# Nanobody variants against maltose O-acetyltransferase

The target was maltose O-acetyltransferase from Eubacteriales.

Target sequence: MVHFDAKIGNNCRILPNVMIGSKFANGIPDAEPPVIGDNIFIGTSAVVIGRIHIGNNVIIGANSVVTRDVPENSIAVGSPAKIWKRKDI

Starting nanobody: EVQLVESGGGVVQPGRSLRLSCAASGFSSSNSPSFWVRQAPGKGLEWIGNIDPNGITQYNPSLKSLVTISRDDSTNTLYLQMNSLRAEDTAIYYCARLRVGGRIGEYWGKGTLVTVSS

Predicted complex (target, then binder):
Amino acid sequence: MVHFDAKIGNNCRILPNVMIGSKFANGIPDAEPPVIGDNIFIGTSAVVIGRIHIGNNVIIGANSVVTRDVPENSIAVGSPAKIWKRKDI
Amino acid sequence: EVQLVESGGGVVQPGRSLRLSCAASGFSSSNSPSFWVRQAPGKGLEWIGNIDPNGITQYNPSLKSLVTISRDDSTNTLYLQMNSLRAEDTAIYYCARLRVGGRIGEYWGKGTLVTVSS
Repeated sequence: MVHFDAKIGNNCRILPNVMIGSKFANGIPDAEPPVIGDNIFIGTSAVVIGRIHIGNNVIIGANSVVTRDVPENSIAVGSPAKIWKRKDI
Repeated sequence: EVQLVESGGGVVQPGRSLRLSCAASGFSSSNSPSFWVRQAPGKGLEWIGNIDPNGITQYNPSLKSLVTISRDDSTNTLYLQMNSLRAEDTAIYYCARLRVGGRIGEYWGKGTLVTVSS
């Protein structure tokens, strides 16, 4: 499920069962969803939540939980996600 | 074409250990993050852990004392060692690999069933 209030850039591939949305505070959804850049790949069942920025050319792995900013040209994998630079660029 | 084949599943008694294997073809494991994920009956996918291109592992905190992920780059094989197995560890276990270079993609094996039962 991709929350329609999320801002997502161009040329993105989002695989099945992905959740992109705001975080809950005291049982109430936070109004500020993620801002996601261009040329993003988001793997199956990944979760991207919170008031965070995902840079351009980021790859998010399957079942990863991303709750903090991801710099451009990075890979984010795991729950919670660890982040490292893409070496293929 | 990229293919991942899990093996090593079966029926085991509680308290025992089991090592699962995931043989890959189509690209090298040394440059790709690799994952183990499981799905228990009637449940969603549960992340077990991953191993990054430098060999650094990360595990689901609820499982970290019970599992170890390793790989053998010479055989392009990923391993999941599971210890002290419990009935709730019954699941289909999948390996997955994230292709980073060239055409970015996500590849999954067909899964191997592990049943923990007396």

All structures were computed rather than measured, so every effect on binding is a prediction.

## Gly101Ser

Swapping Gly101 for serine in the binder's CDR3 was predicted to be advantageous, and this became the working design. The glycine had only grazed target Asp88 and the serine made no lasting contact, so the contacts did not explain the gain.

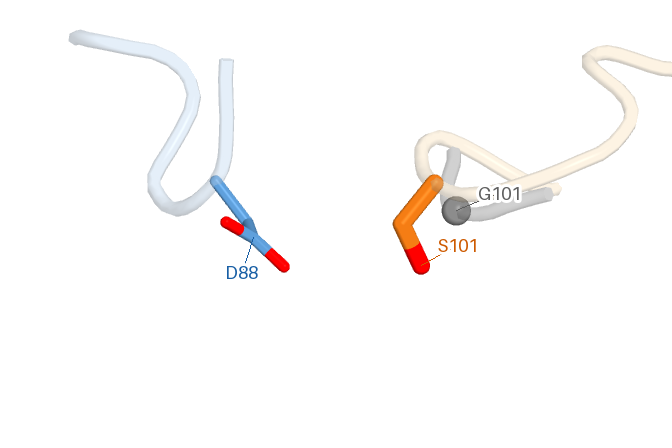
Gly101Ser near target Asp88, with the old residue in gray, the new side chain in orange and the target in blue. Throughout, dashed lines are the polar contacts of just the one model drawn; a bond that most other predictions lack is treated as absent in the text.

## Leu98Val

Leu98Val, also in CDR3, was predicted to be damaging. The leucine had rested against target Phe41 and Ile59, whereas valine only brushed those residues and Gly61. One carbon shorter, it probably lacked the reach to cover this hydrophobic patch. Leu98 stayed.

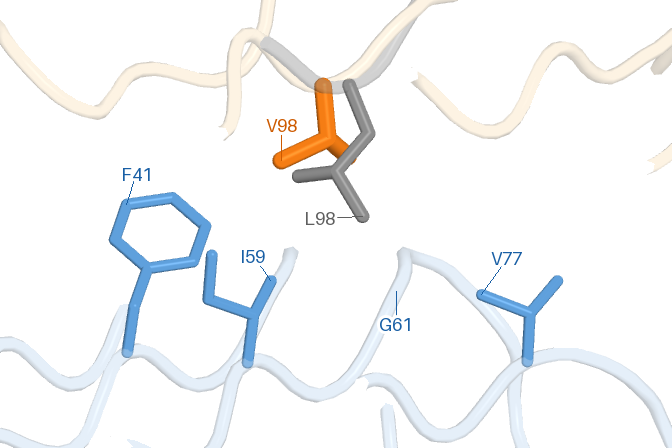
Leu98Val with target Phe41, Ile59, Gly61 and Val77.

## Glu106Leu

The CDR3 swap Glu106Leu was predicted to be severely damaging and was dropped. The glutamate had lain against target Leu15, Phe41 and Gly43 while hydrogen bonding to the backbone and side chain of Thr44. Leucine's side chain cannot form such bonds, which may have contributed, but the variant could not be placed reliably on the target.

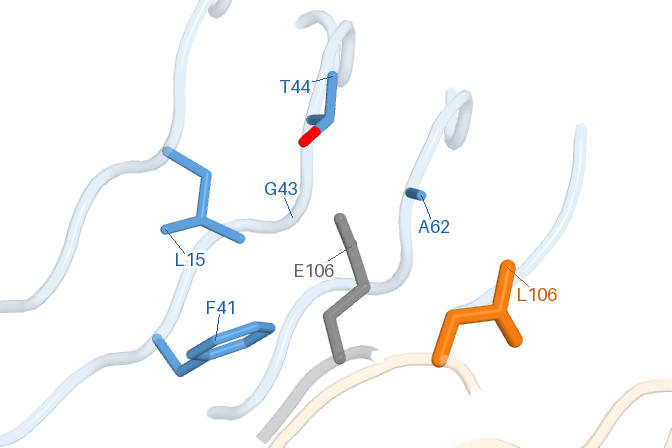
Glu106Leu with target Leu15, Phe41, Gly43 and Thr44.

## Ile56Leu

In CDR2, Ile56Leu was predicted to be tolerated, with no gain over the working design, and was not kept. Isoleucine had skimmed target Lys82, and leucine held no stable contact. There was apparently little to lose at this edge of the interface.

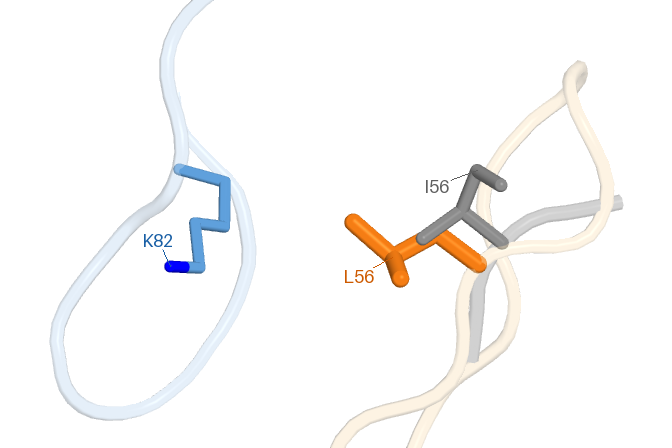
Ile56Leu beside target Lys82.

## Ile56Asp and Gln58Trp

Together, the CDR2 swaps Ile56Asp and Gln58Trp were predicted to be tolerated but no better, and neither was carried forward. Asp56 turned a faint contact with target Lys82 into a salt bridge. Gln58 had sat against target Gly78 and Lys82 and hydrogen bonded to the Pro80 backbone. Trp58 instead bonded to the backbone of target Val77 and leaned on Val77, Lys82 and Trp84.

Elsewhere, binder Phe35 and Trp108 picked up target Ala62, binder Leu45 replaced Trp47 against target Asn63, and binder Pro33 and Phe35 left target Val77. The gains and losses may have cancelled out.

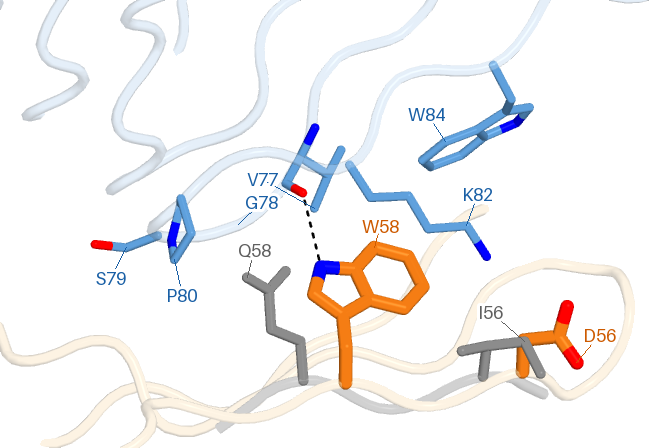
Ile56Asp and Gln58Trp with target Val77, Gly78, Pro80, Lys82 and Trp84.

## Pro53Asn

A damaging effect was predicted for Pro53Asn in CDR2, so the proline stayed. Its ring had lain against target Trp84, while asparagine found no steady partner, and binder Pro33 also lost target Val77. A nonpolar ring probably suited the flat indole better than a polar amide did.

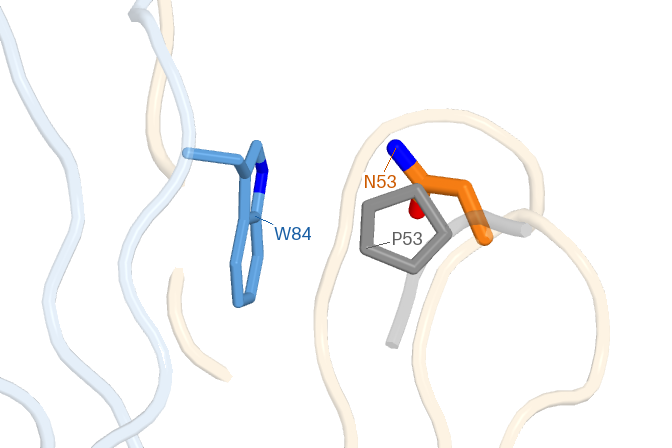
Pro53Asn beside target Trp84.

## Gln58Tyr

Gln58Tyr in CDR2 was predicted to be damaging and was set aside. Tyrosine still met target Lys82 but gave up the Gly78 contact and the hydrogen bond to the Pro80 backbone. Unlike the tryptophan tried with Asp56, it made no substitute backbone bond, a plausible reason for the decline.

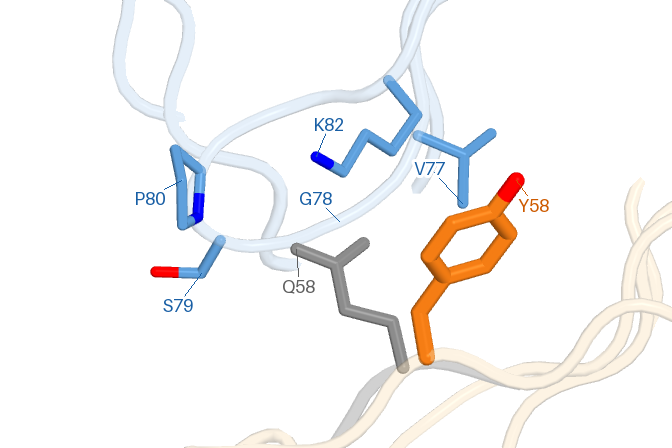
Gln58Tyr with target Gly78, Ser79, Pro80 and Lys82.

## Ile56Asn

The design carrying Ile56Asn in CDR2 was predicted to be tolerated, about level with the working design, which kept Ile56. Asparagine lost the light touch on target Lys82, as leucine had, again suggesting that this contact mattered little.

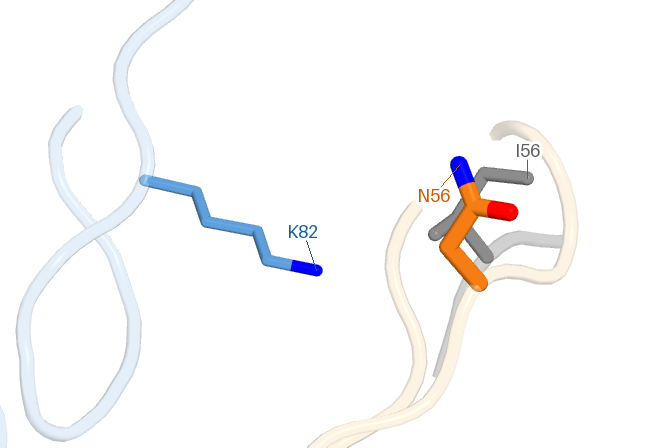
Ile56Asn beside target Lys82.

## Phe35Met and Ile104Leu

Pairing Phe35Met in CDR1 with Ile104Leu in CDR3 was predicted to be damaging, and both were discarded. Phe35 had covered target Gly61 and Val77, whereas methionine met Ala62. Leu104 preserved the isoleucine's backbone hydrogen bond to target Arg13 and its packing with Phe41 and Ile59.

Binder Leu98, however, shifted from target Phe41 and Ile59 to Gly61. A new bond from the binder's Val100 backbone to target Arg86 and a contact between binder Trp108 and target Ala62 apparently did not compensate. Disturbed hydrophobic packing was a likely cause, though neither swap could be blamed individually.

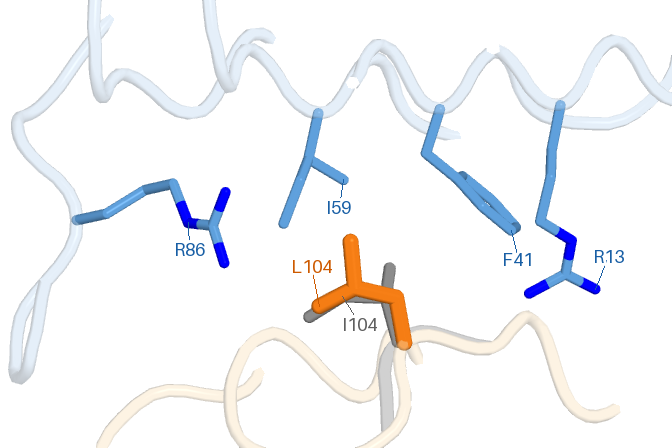
Ile104Leu with target Arg13, Phe41, Ile59 and Arg86.

## Pro33Tyr and Asn50Trp

Pro33Tyr in CDR1 with Asn50Trp in CDR2 was predicted to be highly damaging and went no further. Pro33 had touched target Val77 and Trp84, and Asn50 had also met Val77. No dependable binding position emerged for the variant. The aromatic rings may have overcrowded a space suited to small residues, but their effects were not separated.

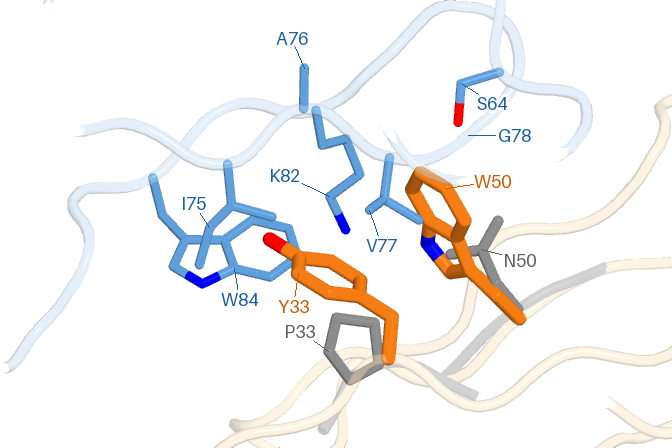
Pro33Tyr and Asn50Trp, overlaid on the earlier design's pose, with target Ile75, Val77, Gly78 and Trp84.

## Asn50Ile

On its own, Asn50Ile in CDR2 was predicted to be damaging, and the asparagine was retained. Both side chains contacted target Val77, so the contacts left the decline unexplained. Added hydrophobicity was evidently not enough here.

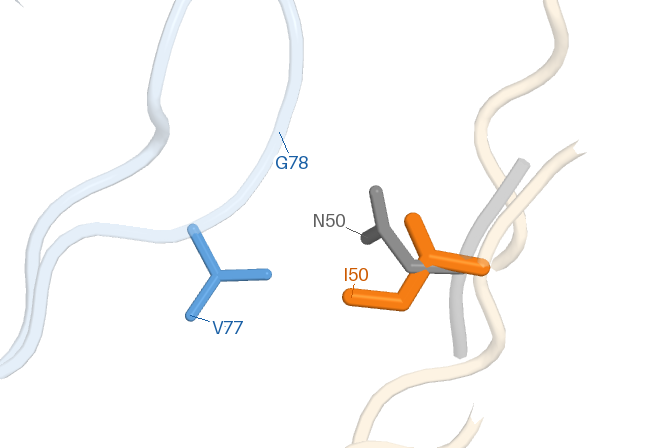
Asn50Ile with target Val77 and Gly78.

## Ile56Tyr and Glu106Leu

Combining Ile56Tyr in CDR2 with Glu106Leu in CDR3 was predicted to be tolerated, without a net benefit, and the working design stood. Tyr56 settled against target Lys82 more fully than isoleucine had. Leu106 lost the glutamate's packing and its bonds to target Thr44, merely grazing Ala62.

Binder Asn31 gained hydrogen bonds from its own backbone to target Trp84 and to the backbone of target Lys85. The binder's framework Trp47 moved from target Gly78 and Ser79 to Ala62, and binder Asn50 left target Val77. Since Glu106Leu alone had fared so poorly, Tyr56 appeared to compensate, perhaps by supporting a shifted fit.

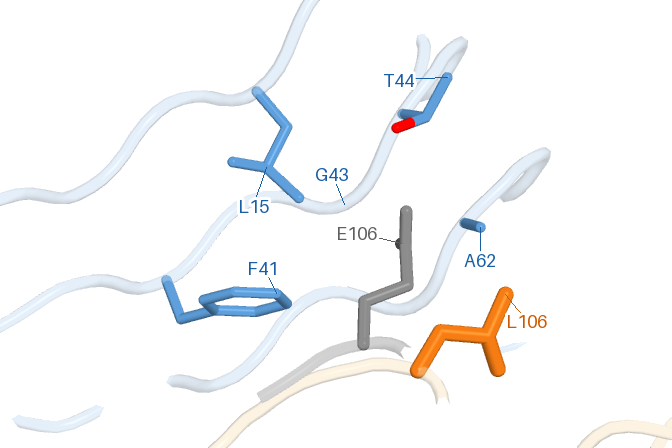
Glu106Leu in the paired design, with target Leu15, Phe41, Thr44 and Ala62.

## Glu106Tyr

Glu106Tyr in CDR3 was predicted to be strongly damaging and was rejected. The variant's placement was too uncertain to assign contacts. Although tyrosine can hydrogen bond, its rigid ring probably could not reproduce the glutamate's approach to target Thr44.

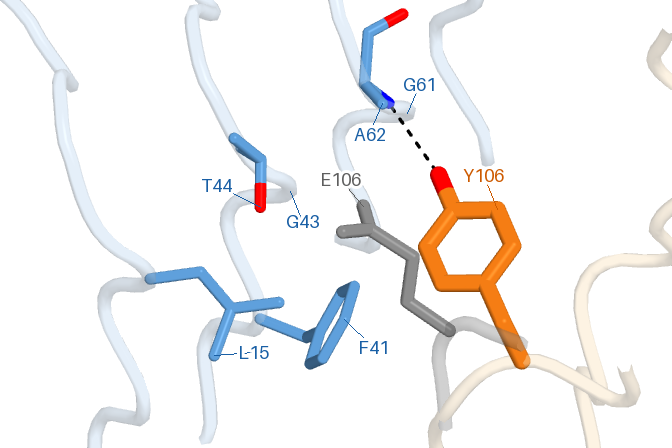
Glu106Tyr with target Leu15, Phe41, Gly43 and Thr44.

## Glu106Phe

At the same CDR3 position, Glu106Phe was predicted to be severely damaging, and Glu106 remained. No trustworthy complex was obtained. Phenylalanine might seem a match for target Leu15 and Phe41, but every lone swap here suggested that hydrophobic bulk could not by itself replace the bonds to Thr44.

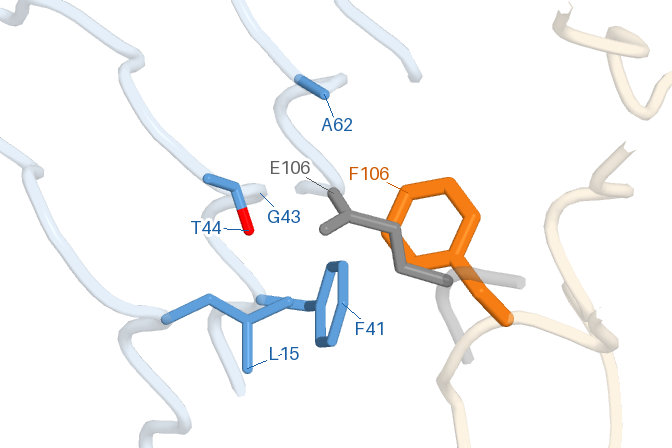
Glu106Phe with target Leu15, Phe41, Gly43 and Thr44.

## Leu98Trp

The prediction for Leu98Trp in CDR3 was that it would be highly damaging, so leucine was kept. Leucine had fitted against target Phe41 and Ile59, while the variant had no convincing placement. With valine seemingly too short and tryptophan probably too large, the site appeared selective for size.

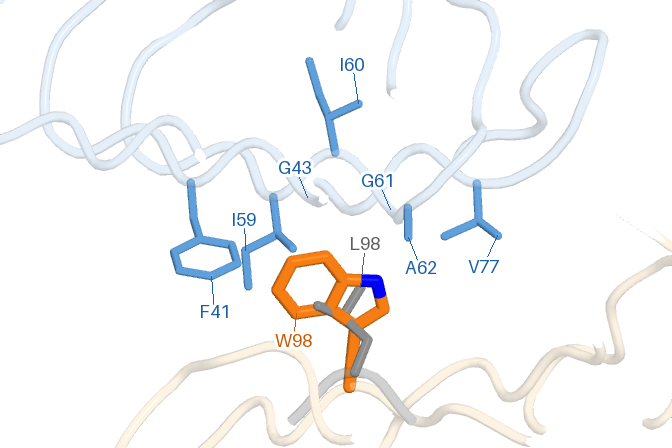
Leu98Trp with target Phe41, Ile59, Gly61 and Val77.

## Asn31Asp

Asn31Asp in CDR1 was predicted to be advantageous and joined Gly101Ser in the working design. Neither residue made a persistent contact with the target. The added negative charge might have acted at a distance, but the contacts offered no explanation.

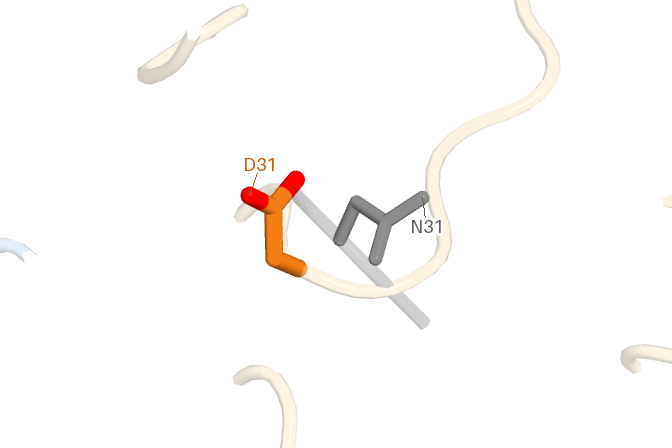
Asn31Asp, with no target residue near enough to be drawn.

## Asn50Val and Ile56Trp

The CDR2 pair Asn50Val and Ile56Trp was predicted to be advantageous, and both entered the working design. Val50 kept the contact with target Val77, now pairing nonpolar side chains. Trp56 lay against target Lys82, which isoleucine had hardly reached, and binder Gln58 added a contact with target Ser79.

An indole can cover a lysine's long aliphatic chain and interact with its charge, and valine may have fitted position 50 more easily than the larger isoleucine. Neither swap was tried alone, however, so the credit belonged to the pair.

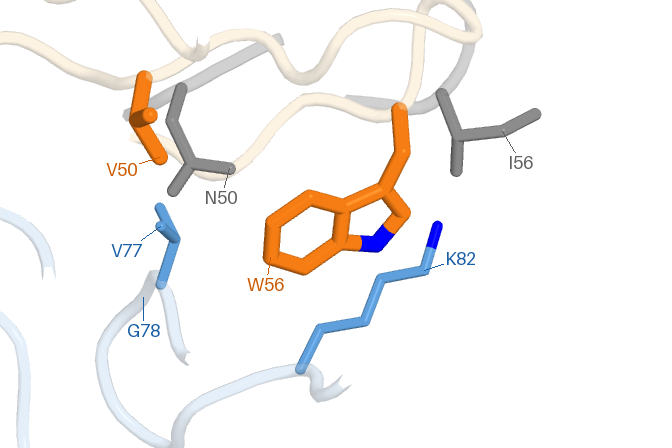
Asn50Val and Ile56Trp with target Val77, Gly78 and Lys82.

## Asn31Asp, Asn50Val, Ile56Trp and Gly101Ser combined

The best design carried these four swaps. It was predicted to be far better than the starting nanobody, and its interface was modelled with confidence.

Final sequence: EVQLVESGGGVVQPGRSLRLSCAASGFSSSDSPSFWVRQAPGKGLEWIGVIDPNGWTQYNPSLKSLVTISRDDSTNTLYLQMNSLRAEDTAIYYCARLRVSGRIGEYWGKGTLVTVSS

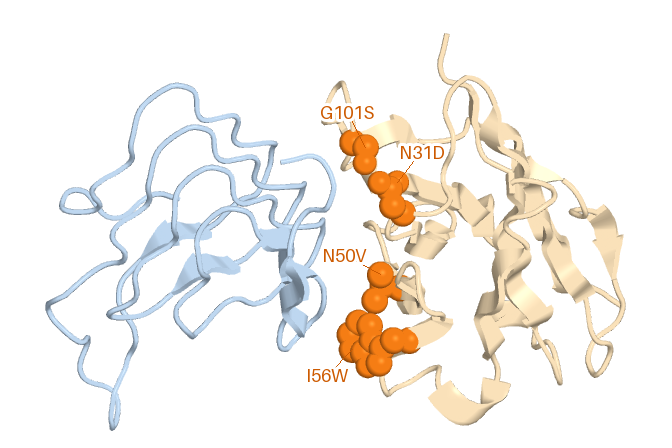
The final complex, with the target in pale blue, the binder in pale orange and the side chains that differ from the start as orange spheres.

## What the predictions favored

The predictions favored closely fitted nonpolar side chains over the target's hydrophobic surface. In CDR3, Leu98 and Ile104 covered target Phe41 and Ile59, and Val100 met target Ile59 and Ile75. Binder Pro33, Phe35 and Val50 gathered around target Val77, while framework Trp47 rested on target Ala62 and Asn63. Proline was preferred to asparagine at binder position 53, although its contact with target Trp84 was not evident in the final complex.

Polar groups were favored where they had defined partners. Binder Glu106 bonded to target Thr44, binder Gln58 to the backbone of target Ser79 and Pro80, and the binder's Ile104 backbone to target Arg13. Binder Asp52 formed a salt bridge with target Lys82 and lay against Trp84. Binder position 56 accepted varied side chains, and an aromatic ring there against target Lys82 looked most useful, though it was only tried in pairs. Asp31 and Ser101 were preferred in the binder without a clear structural reason.

The predictions argued against shrinking or greatly enlarging binder Leu98, placing isoleucine at 50 or tyrosine at 58, combining Phe35Met with Ile104Leu, and putting large aromatics at both 33 and 50. They also favored keeping Glu106, whose replacement was tolerated only alongside Tyr56.